# Mutations in a nanobody directed at a Brevundimonas SRPBCC domain-containing protein

The target was an SRPBCC domain-containing protein from Brevundimonas, possibly a single domain of it: MDPYSIIDAPLDHRAALSGWTVTKEWADAPARFFYIGGRPPWECFQVSIDVPEAGTVAITARSVDTNDDAEFEQTWRGQIVDLDDLLTLAVSEIEKWKARAS

The starting binder was a nanobody, numbered sequentially along its chain: QGQLVESGGGLVQPGGSLRLSCADAGDSFSDYSMAWYRQAPGKERELVARISSDGSTHYADFVKGRFTISRDNAKSTLYLQMNSLKPEDTAMYYCARHEYGRRARRYWGQGTRVTVSA

Structure prediction before any mutation:
Amino acid sequence: MDPYSIIDAPLDHRAALSGWTVTKEWADAPARFFYIGGRPPWECFQVSIDVPEAGTVAITARSVDTNDDAEFEQTWRGQIVDLDDLLTLAVSEIEKWKARAS
Amino acid sequence: QGQLVESGGGLVQPGGSLRLSCADAGDSFSDYSMAWYRQAPGKERELVARISSDGSTHYADFVKGRFTISRDNAKSTLYLQMNSLKPEDTAMYYCARHEYGRRARRYWGQGTRVTVSA
């Protein structure tokens, strides 16, 4: 049984509304993650969700590919019931990073 | 994680050519997107060209037509063929590996110096 199963329904629901393609990995490093922006050759950012523990979850936004040497990374932690709010915070921060030159 | 090692830089006259190489000591080279960046003195590092794992390429506007990015997955090596070089191409050139997946990251080489001068 996948340790992510407790969050998959709300994650998949939010992903469908937002147009995200969530990658689900099961082997030695189970993971949930998706990308925002172009891939390749455009700038690309990732949101990843750590394995939930004791009703909590951590979400990390990071730059993957930028047209300069800027590198960004930030993590939000909270309760599984607040997953949607945490995802919103991560996406909002990525929008700030994308707009950095304007 | 493998090390990225650039080579092929040097001094060249305007209009000349150089071929940069980037050897990736890691095993999964064919899975990564790779790129060349450059940094001139006093300027920010900027993208020159990208090549995805499937061979798709993208070039910064300033280098289209003069440079060609390519990869040899069997040799785990990335290339940049640089033609019609101009003094403004003078910079440190860096290889970058873009790892996608659970812990997406960009890794940099140490750089190779290109000087375009009479």

All structures and effects on binding described here were computational predictions, not measurements.

## Y100D and G101F

The first candidate carried Y100D and G101F in the binder's CDR3, where Y100 lay against target V64 and the G101 backbone hydrogen-bonded to target Q46. For binding to the target, the pair was predicted to be harmful. The variant could not be placed reliably, and either the lost ring at 100 or the added bulk at 101 may have been responsible.

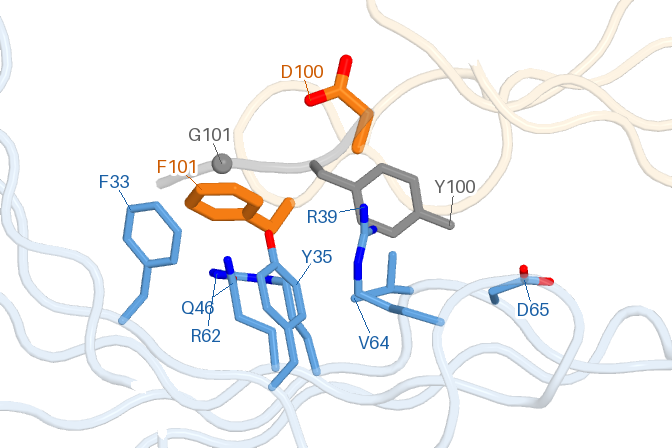
Y100D and G101F overlaid on the parent's pose near target Q46 and V64, with old side chains gray, new ones orange and target residues blue. In every panel, a dashed line is a polar contact in that particular model; the text counts only contacts that most of the models share.

## S33D

S33D altered a CDR1 serine that had no steady contact with the target. Modelled binding was weaker than that of the parent, still the starting design. No dependable pose emerged, so contacts could not explain the loss.

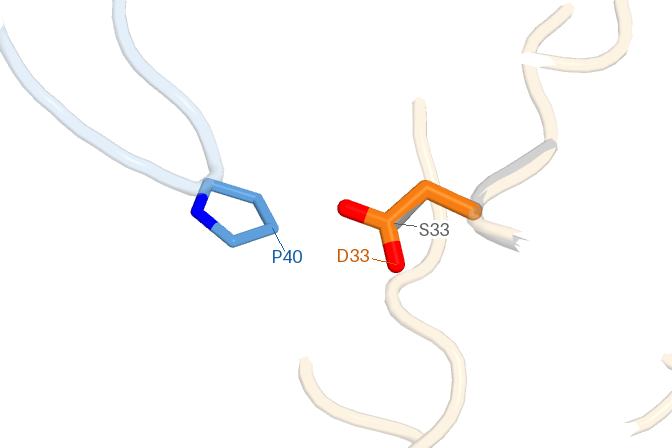
S33D overlaid on the parent's pose, with target P40.

## R103N

R103N replaced a CDR3 arginine that sat close to another positive residue, target R62. The variant was predicted to bind far better and became the parent. N103 packed against and hydrogen-bonded to target R62, as the binder's R102 backbone gained a bond to the same residue and framework Y37 met target N67. In this version of the loop, exchanging a repulsion for a hydrogen bond probably allowed a closer fit.

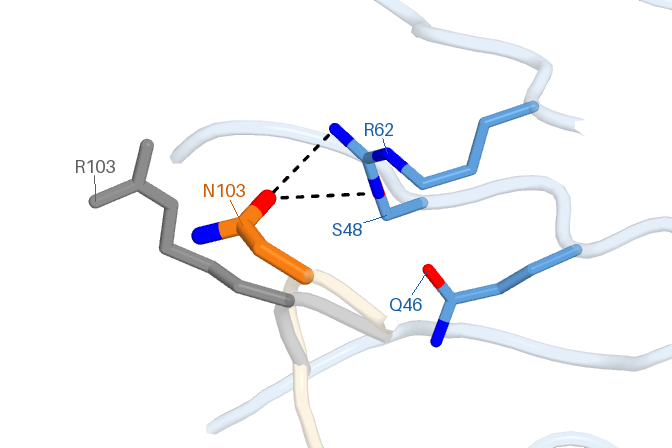
R103N with target Q46, S48 and R62.

## S28G and R102P

S28G changed a CDR1 residue without steady contacts. R102P replaced an arginine that rested on target A31 and F33 and bonded to the backbone of target P30. The calculation estimated that the pair boosted binding, and both were carried forward.

G28 remained disengaged. P102 packed against target W26 and F33, keeping the backbone bond to target R62 and adding one to target S48, while binder Y100 also reached target W26. A rigid, nonpolar proline plausibly suited this aromatic patch, although its effect was not separated from that of S28G.

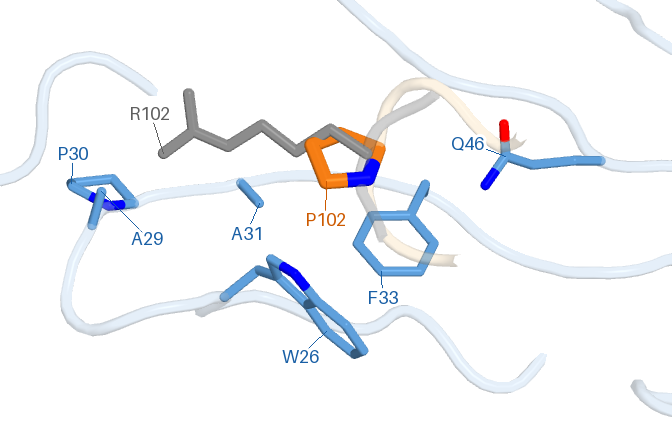
R102P with target W26, P30, A31 and F33.

## S33D and A104K

S33D and A104K put charges in place of two small residues: S33 grazed target P41, and A104 in CDR3 brushed target Q46, R62 and V64. For predicted binding, the combination was very harmful and left no credible pose. Lysine may have been crowded or repelled by target R62, but S33D had already been unfavorable alone.

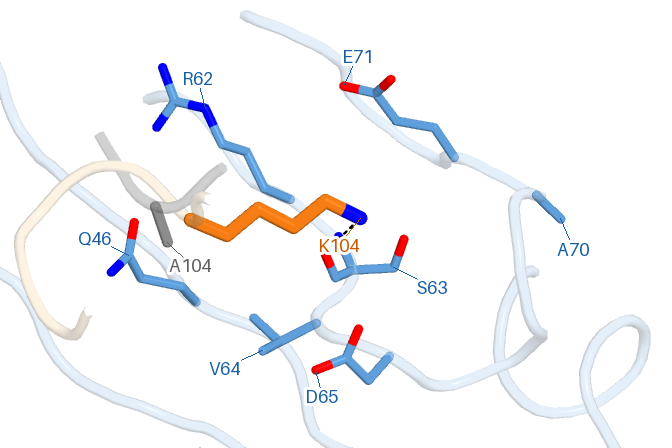
A104K with target Q46, R62 and V64.

## H98S and P102Y

H98S shortened a CDR3 residue that touched and hydrogen-bonded to target D65, and P102Y replaced the proline on target W26 and F33. Computed binding was on par with that of the parent, which was retained. S98 preserved the hydrogen bond. Y102 lay along target F33, S48 and I49 and bonded to target I49 and D50, but both it and binder Y100 lacked contact with target W26. Gains and losses may have cancelled.

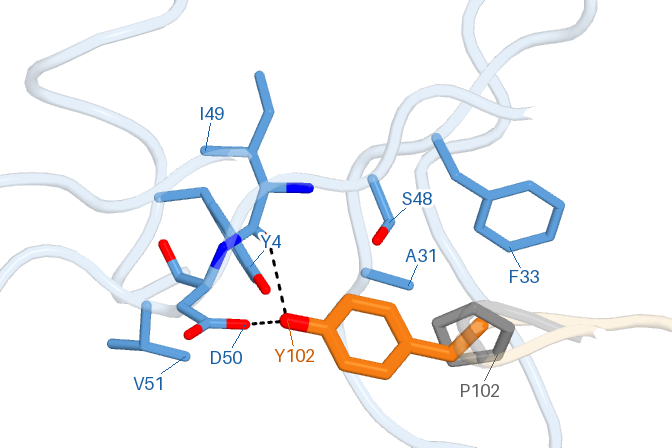
P102Y with target F33, S48, I49 and D50.

## N103G and A104I

N103G removed the side chain bonded to target R62, while A104I enlarged the alanine beside target Q46 and V64. This variant was expected to bind far worse. Its placement was uncertain, and a lost hydrogen bond, a looser loop and crowding at 104 were all possible causes.

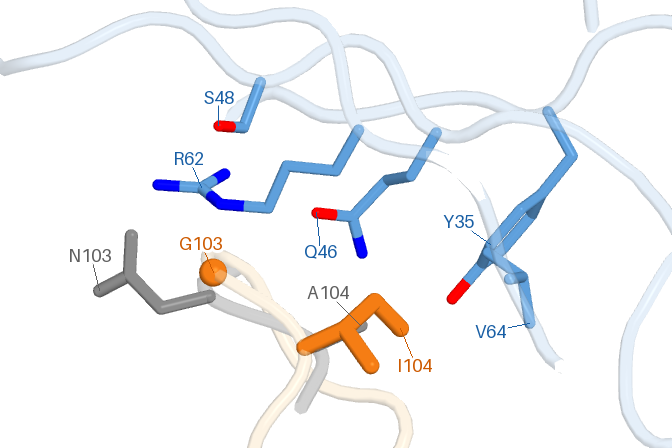
N103G and A104I with target Q46, R62 and V64.

## Y100W

Y100W replaced a tyrosine that by now contacted target W26, P40, V64 and D65, hydrogen-bonding to the last. The mutation was estimated to diminish binding greatly, and no convincing complex was obtained. Tryptophan is larger and lacks the hydroxyl, which suggested that the site required a more specific fit than aromatic character alone.

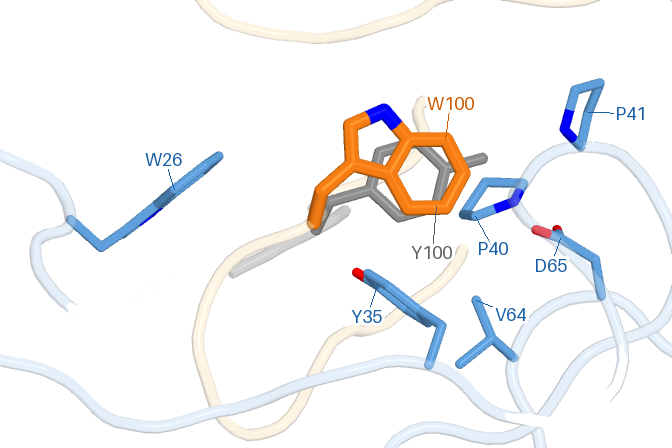
Y100W with target W26, P40, V64 and D65.

## P102Y

P102Y was next made alone, again removing the proline from target W26 and F33. For binding, it was predicted to be highly detrimental. Y102 made the same contacts as it had alongside H98S, and packing on target W26 was again lost. The comparison implied that H98S had compensated for the tyrosine, though the contacts did not show how.

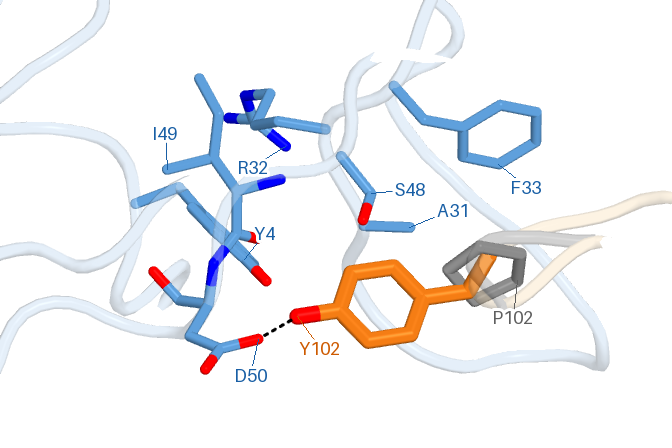
P102Y with target A31, F33, I49 and D50.

## Y100R

Y100R put a flexible, charged side chain in place of the ring among target W26, P40, V64 and D65. The candidate's modelled binding was weaker than the parent's. R100 kept target W26 and made a backbone bond to target Y35, but gave up the other three partners, and binder P102 lost its bond to target R62. Arginine apparently could not reproduce the tyrosine's broad packing.

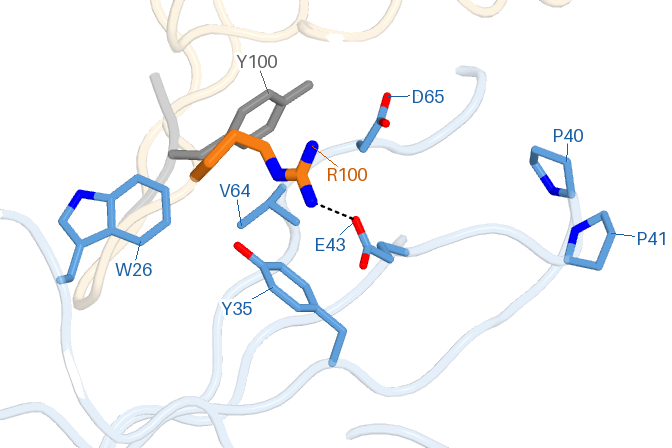
Y100R with target W26, Y35, P40 and D65.

## P102H and A104D

P102H and A104D changed the proline on the target's aromatic patch and the alanine lightly touching target Q46, R62 and V64. By prediction, the variant bound far worse, with no well-defined pose. Larger, more polar side chains may have fitted poorly at either site.

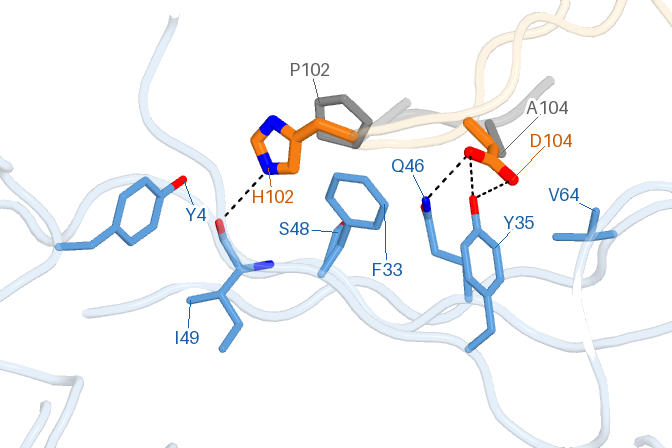
P102H and A104D with target F33, Q46, S48 and V64.

## S33G and Y100W

S33G trimmed the serine near target P41, and Y100W again replaced the tyrosine bonded to target D65. The estimate was a large loss of binding, and the complex was unresolved. Y100W had behaved similarly alone and could have accounted for the result.

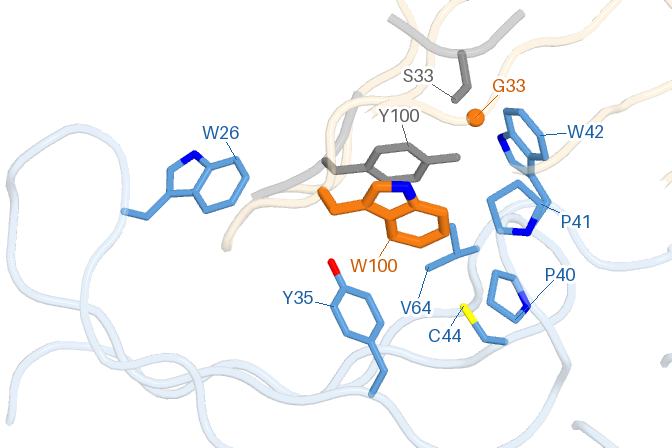
S33G and Y100W with target W26, P40, P41 and V64.

## R50K and R106Q

R50K and R106Q altered two arginines facing target loops. R50, in CDR2, bonded to target N67 and the backbone of target P41. R106, in CDR3, bonded to the target backbone at T66, D68 and A70 and formed a salt bridge with target E71. For computed binding, the pair was severely harmful, and no trustworthy pose remained. Arginine can donate several hydrogen bonds at once, an arrangement that lysine and glutamine probably could not match.

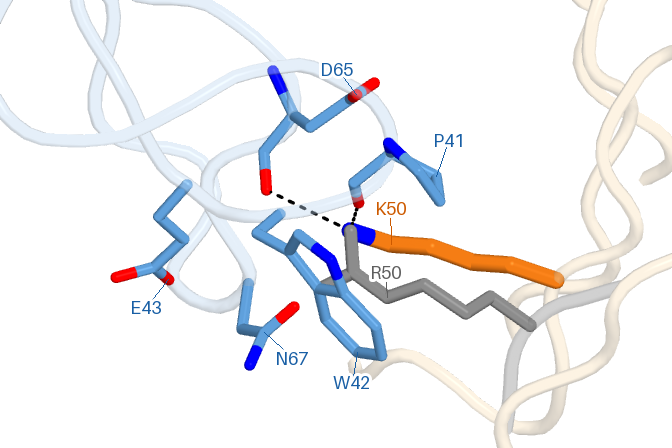
R50K with target P41, D65 and N67.

## H98N and N103R

H98N replaced the histidine bonded to target D65, while N103R restored the original arginine where asparagine had bonded to target R62. Predicted binding was stronger than that of the parent, and both mutations were carried forward.

N98 packed against target D65 without the hydrogen bond, and R103 now lay against target R62. Binder R50 gained a bond to the backbone of target T66, while binder R105 lost both its unfavorable proximity to target R62 and its salt bridge with target E73. Arginines can stack despite their charge, and a loop now containing P102 and N98 may have permitted this. Alternatively, H98N may have outweighed a cost at 103.

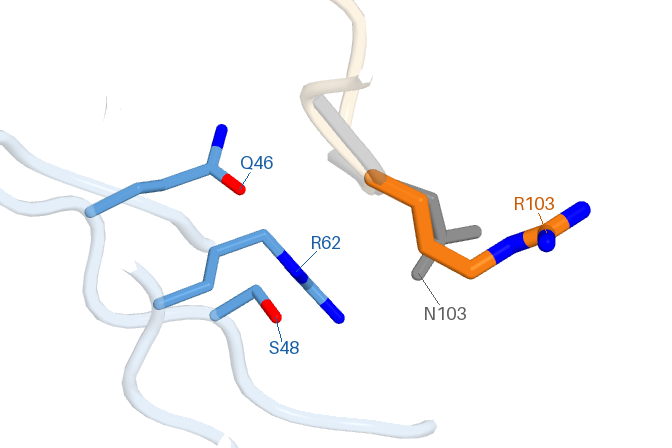
N103R with target Q46, S48 and R62.

## G101R

G101R added a long side chain to the glycine whose backbone bonded to target Q46. The variant was expected to bind far worse than the new parent and could not be positioned with confidence. As with the candidate containing G101F, the loop may have needed glycine's small size or backbone freedom.

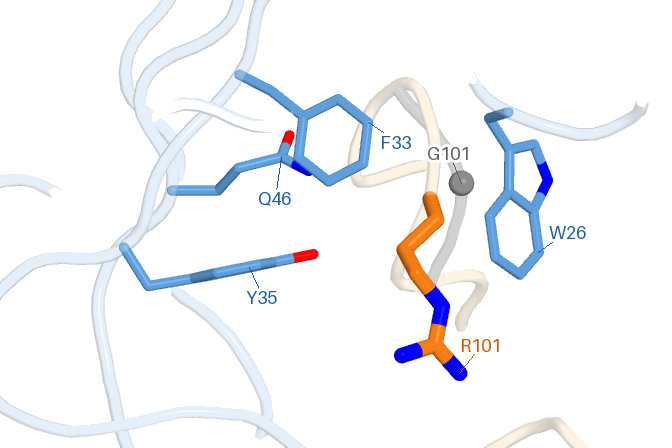
G101R with target W26, F33, Y35 and Q46.

## R50K and R106S

R50K was next paired with R106S. In this parent, R50 engaged target P41, T66 and N67 and formed a salt bridge with target D65, while R106 still held the target loop from T66 to E71. The mutations were estimated to diminish binding sharply, leaving the pose undetermined. Disruption of either hydrogen-bond network was a likely cause.

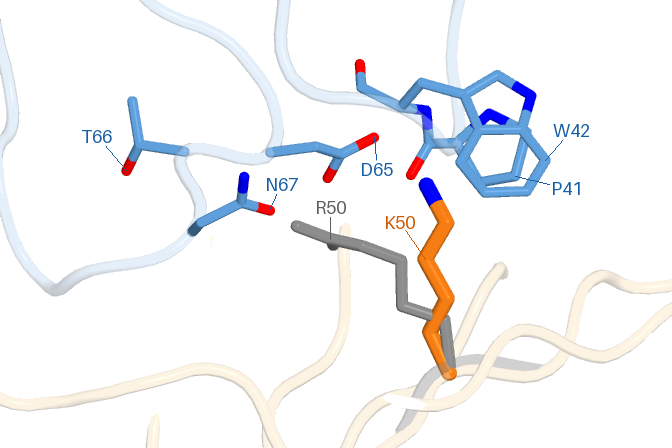
R50K overlaid on the parent's pose, with target P41, D65, T66 and N67.

## S33T and R50S

S33T added a methyl group near target P41, and R50S truncated the arginine paired with target D65. For binding, the change was predicted to be very damaging. Neither new residue made steady contact, and framework L47 lost its packing and backbone bond with target N67, although binder E44 and R106 gained packing contacts. R50 thus appeared important even with R106 intact, but S33T may have contributed.

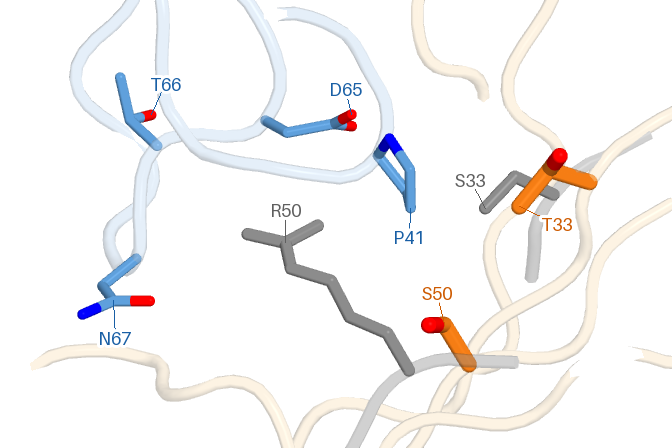
S33T and R50S with target P41, D65, T66 and N67.

## R50H and R106L

R50H and R106L replaced the arginines that formed salt bridges with target D65 and E71, respectively. Modelled binding was far weaker than the parent's, and no reliable arrangement was found. Histidine is shorter and mostly neutral, and leucine's side chain cannot hydrogen-bond, so neither seemed suited to this acidic loop.

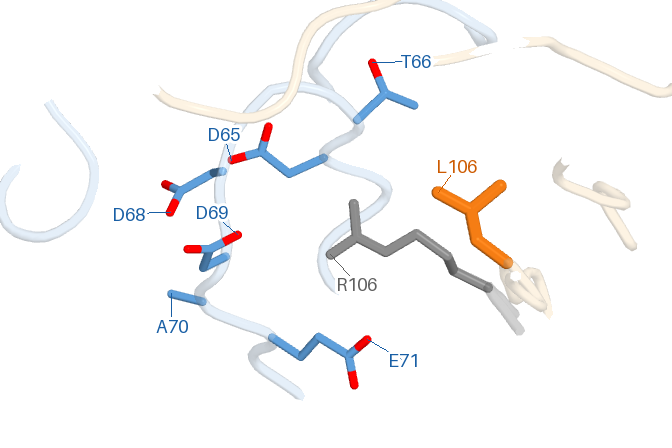
R106L with target T66, D68, A70 and E71.

## The design carrying S28G, H98N and R102P

The best design came from the H98N and N103R candidate and was predicted to bind far better than the start, with a confidently modelled interface. Because position 103 had reverted, it differed from the start only by S28G, H98N and R102P.

Its sequence was: QGQLVESGGGLVQPGGSLRLSCADAGDGFSDYSMAWYRQAPGKERELVARISSDGSTHYADFVKGRFTISRDNAKSTLYLQMNSLKPEDTAMYYCARNEYGPRARRYWGQGTRVTVSA

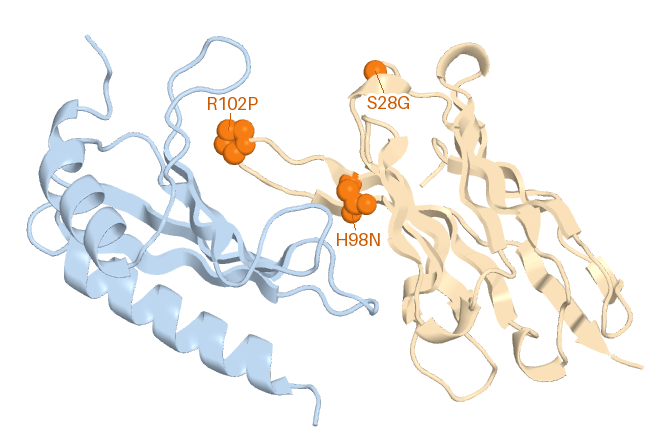
The final complex, with the target pale blue, the binder pale orange and side chains that differ from the start as orange spheres.

The predictions favored a binder that held the target's acidic D65–E71 loop with arginines at 50 and 106, supported by framework Y37, R45, L47 and W108. Every candidate that replaced R50, with or without R106, fared far worse, although neither was mutated alone. Binder position 98, beside target D65, accommodated small polar residues, with asparagine in the best design.

Further along CDR3, the predictions favored tyrosine at 100 against target P40, V64 and D65, glycine at 101 and alanine at 104 with their backbones bonded to target Q46, and proline at 102 on target W26 and F33. Position 103 could engage target R62 through asparagine or arginine, apparently depending on the surrounding loop. The changes to avoid, on this computed evidence, were aspartate at 33, loss of the arginines at 50 and 106, substitutes for Y100, and added bulk at 101, 104 or, in most contexts, 102.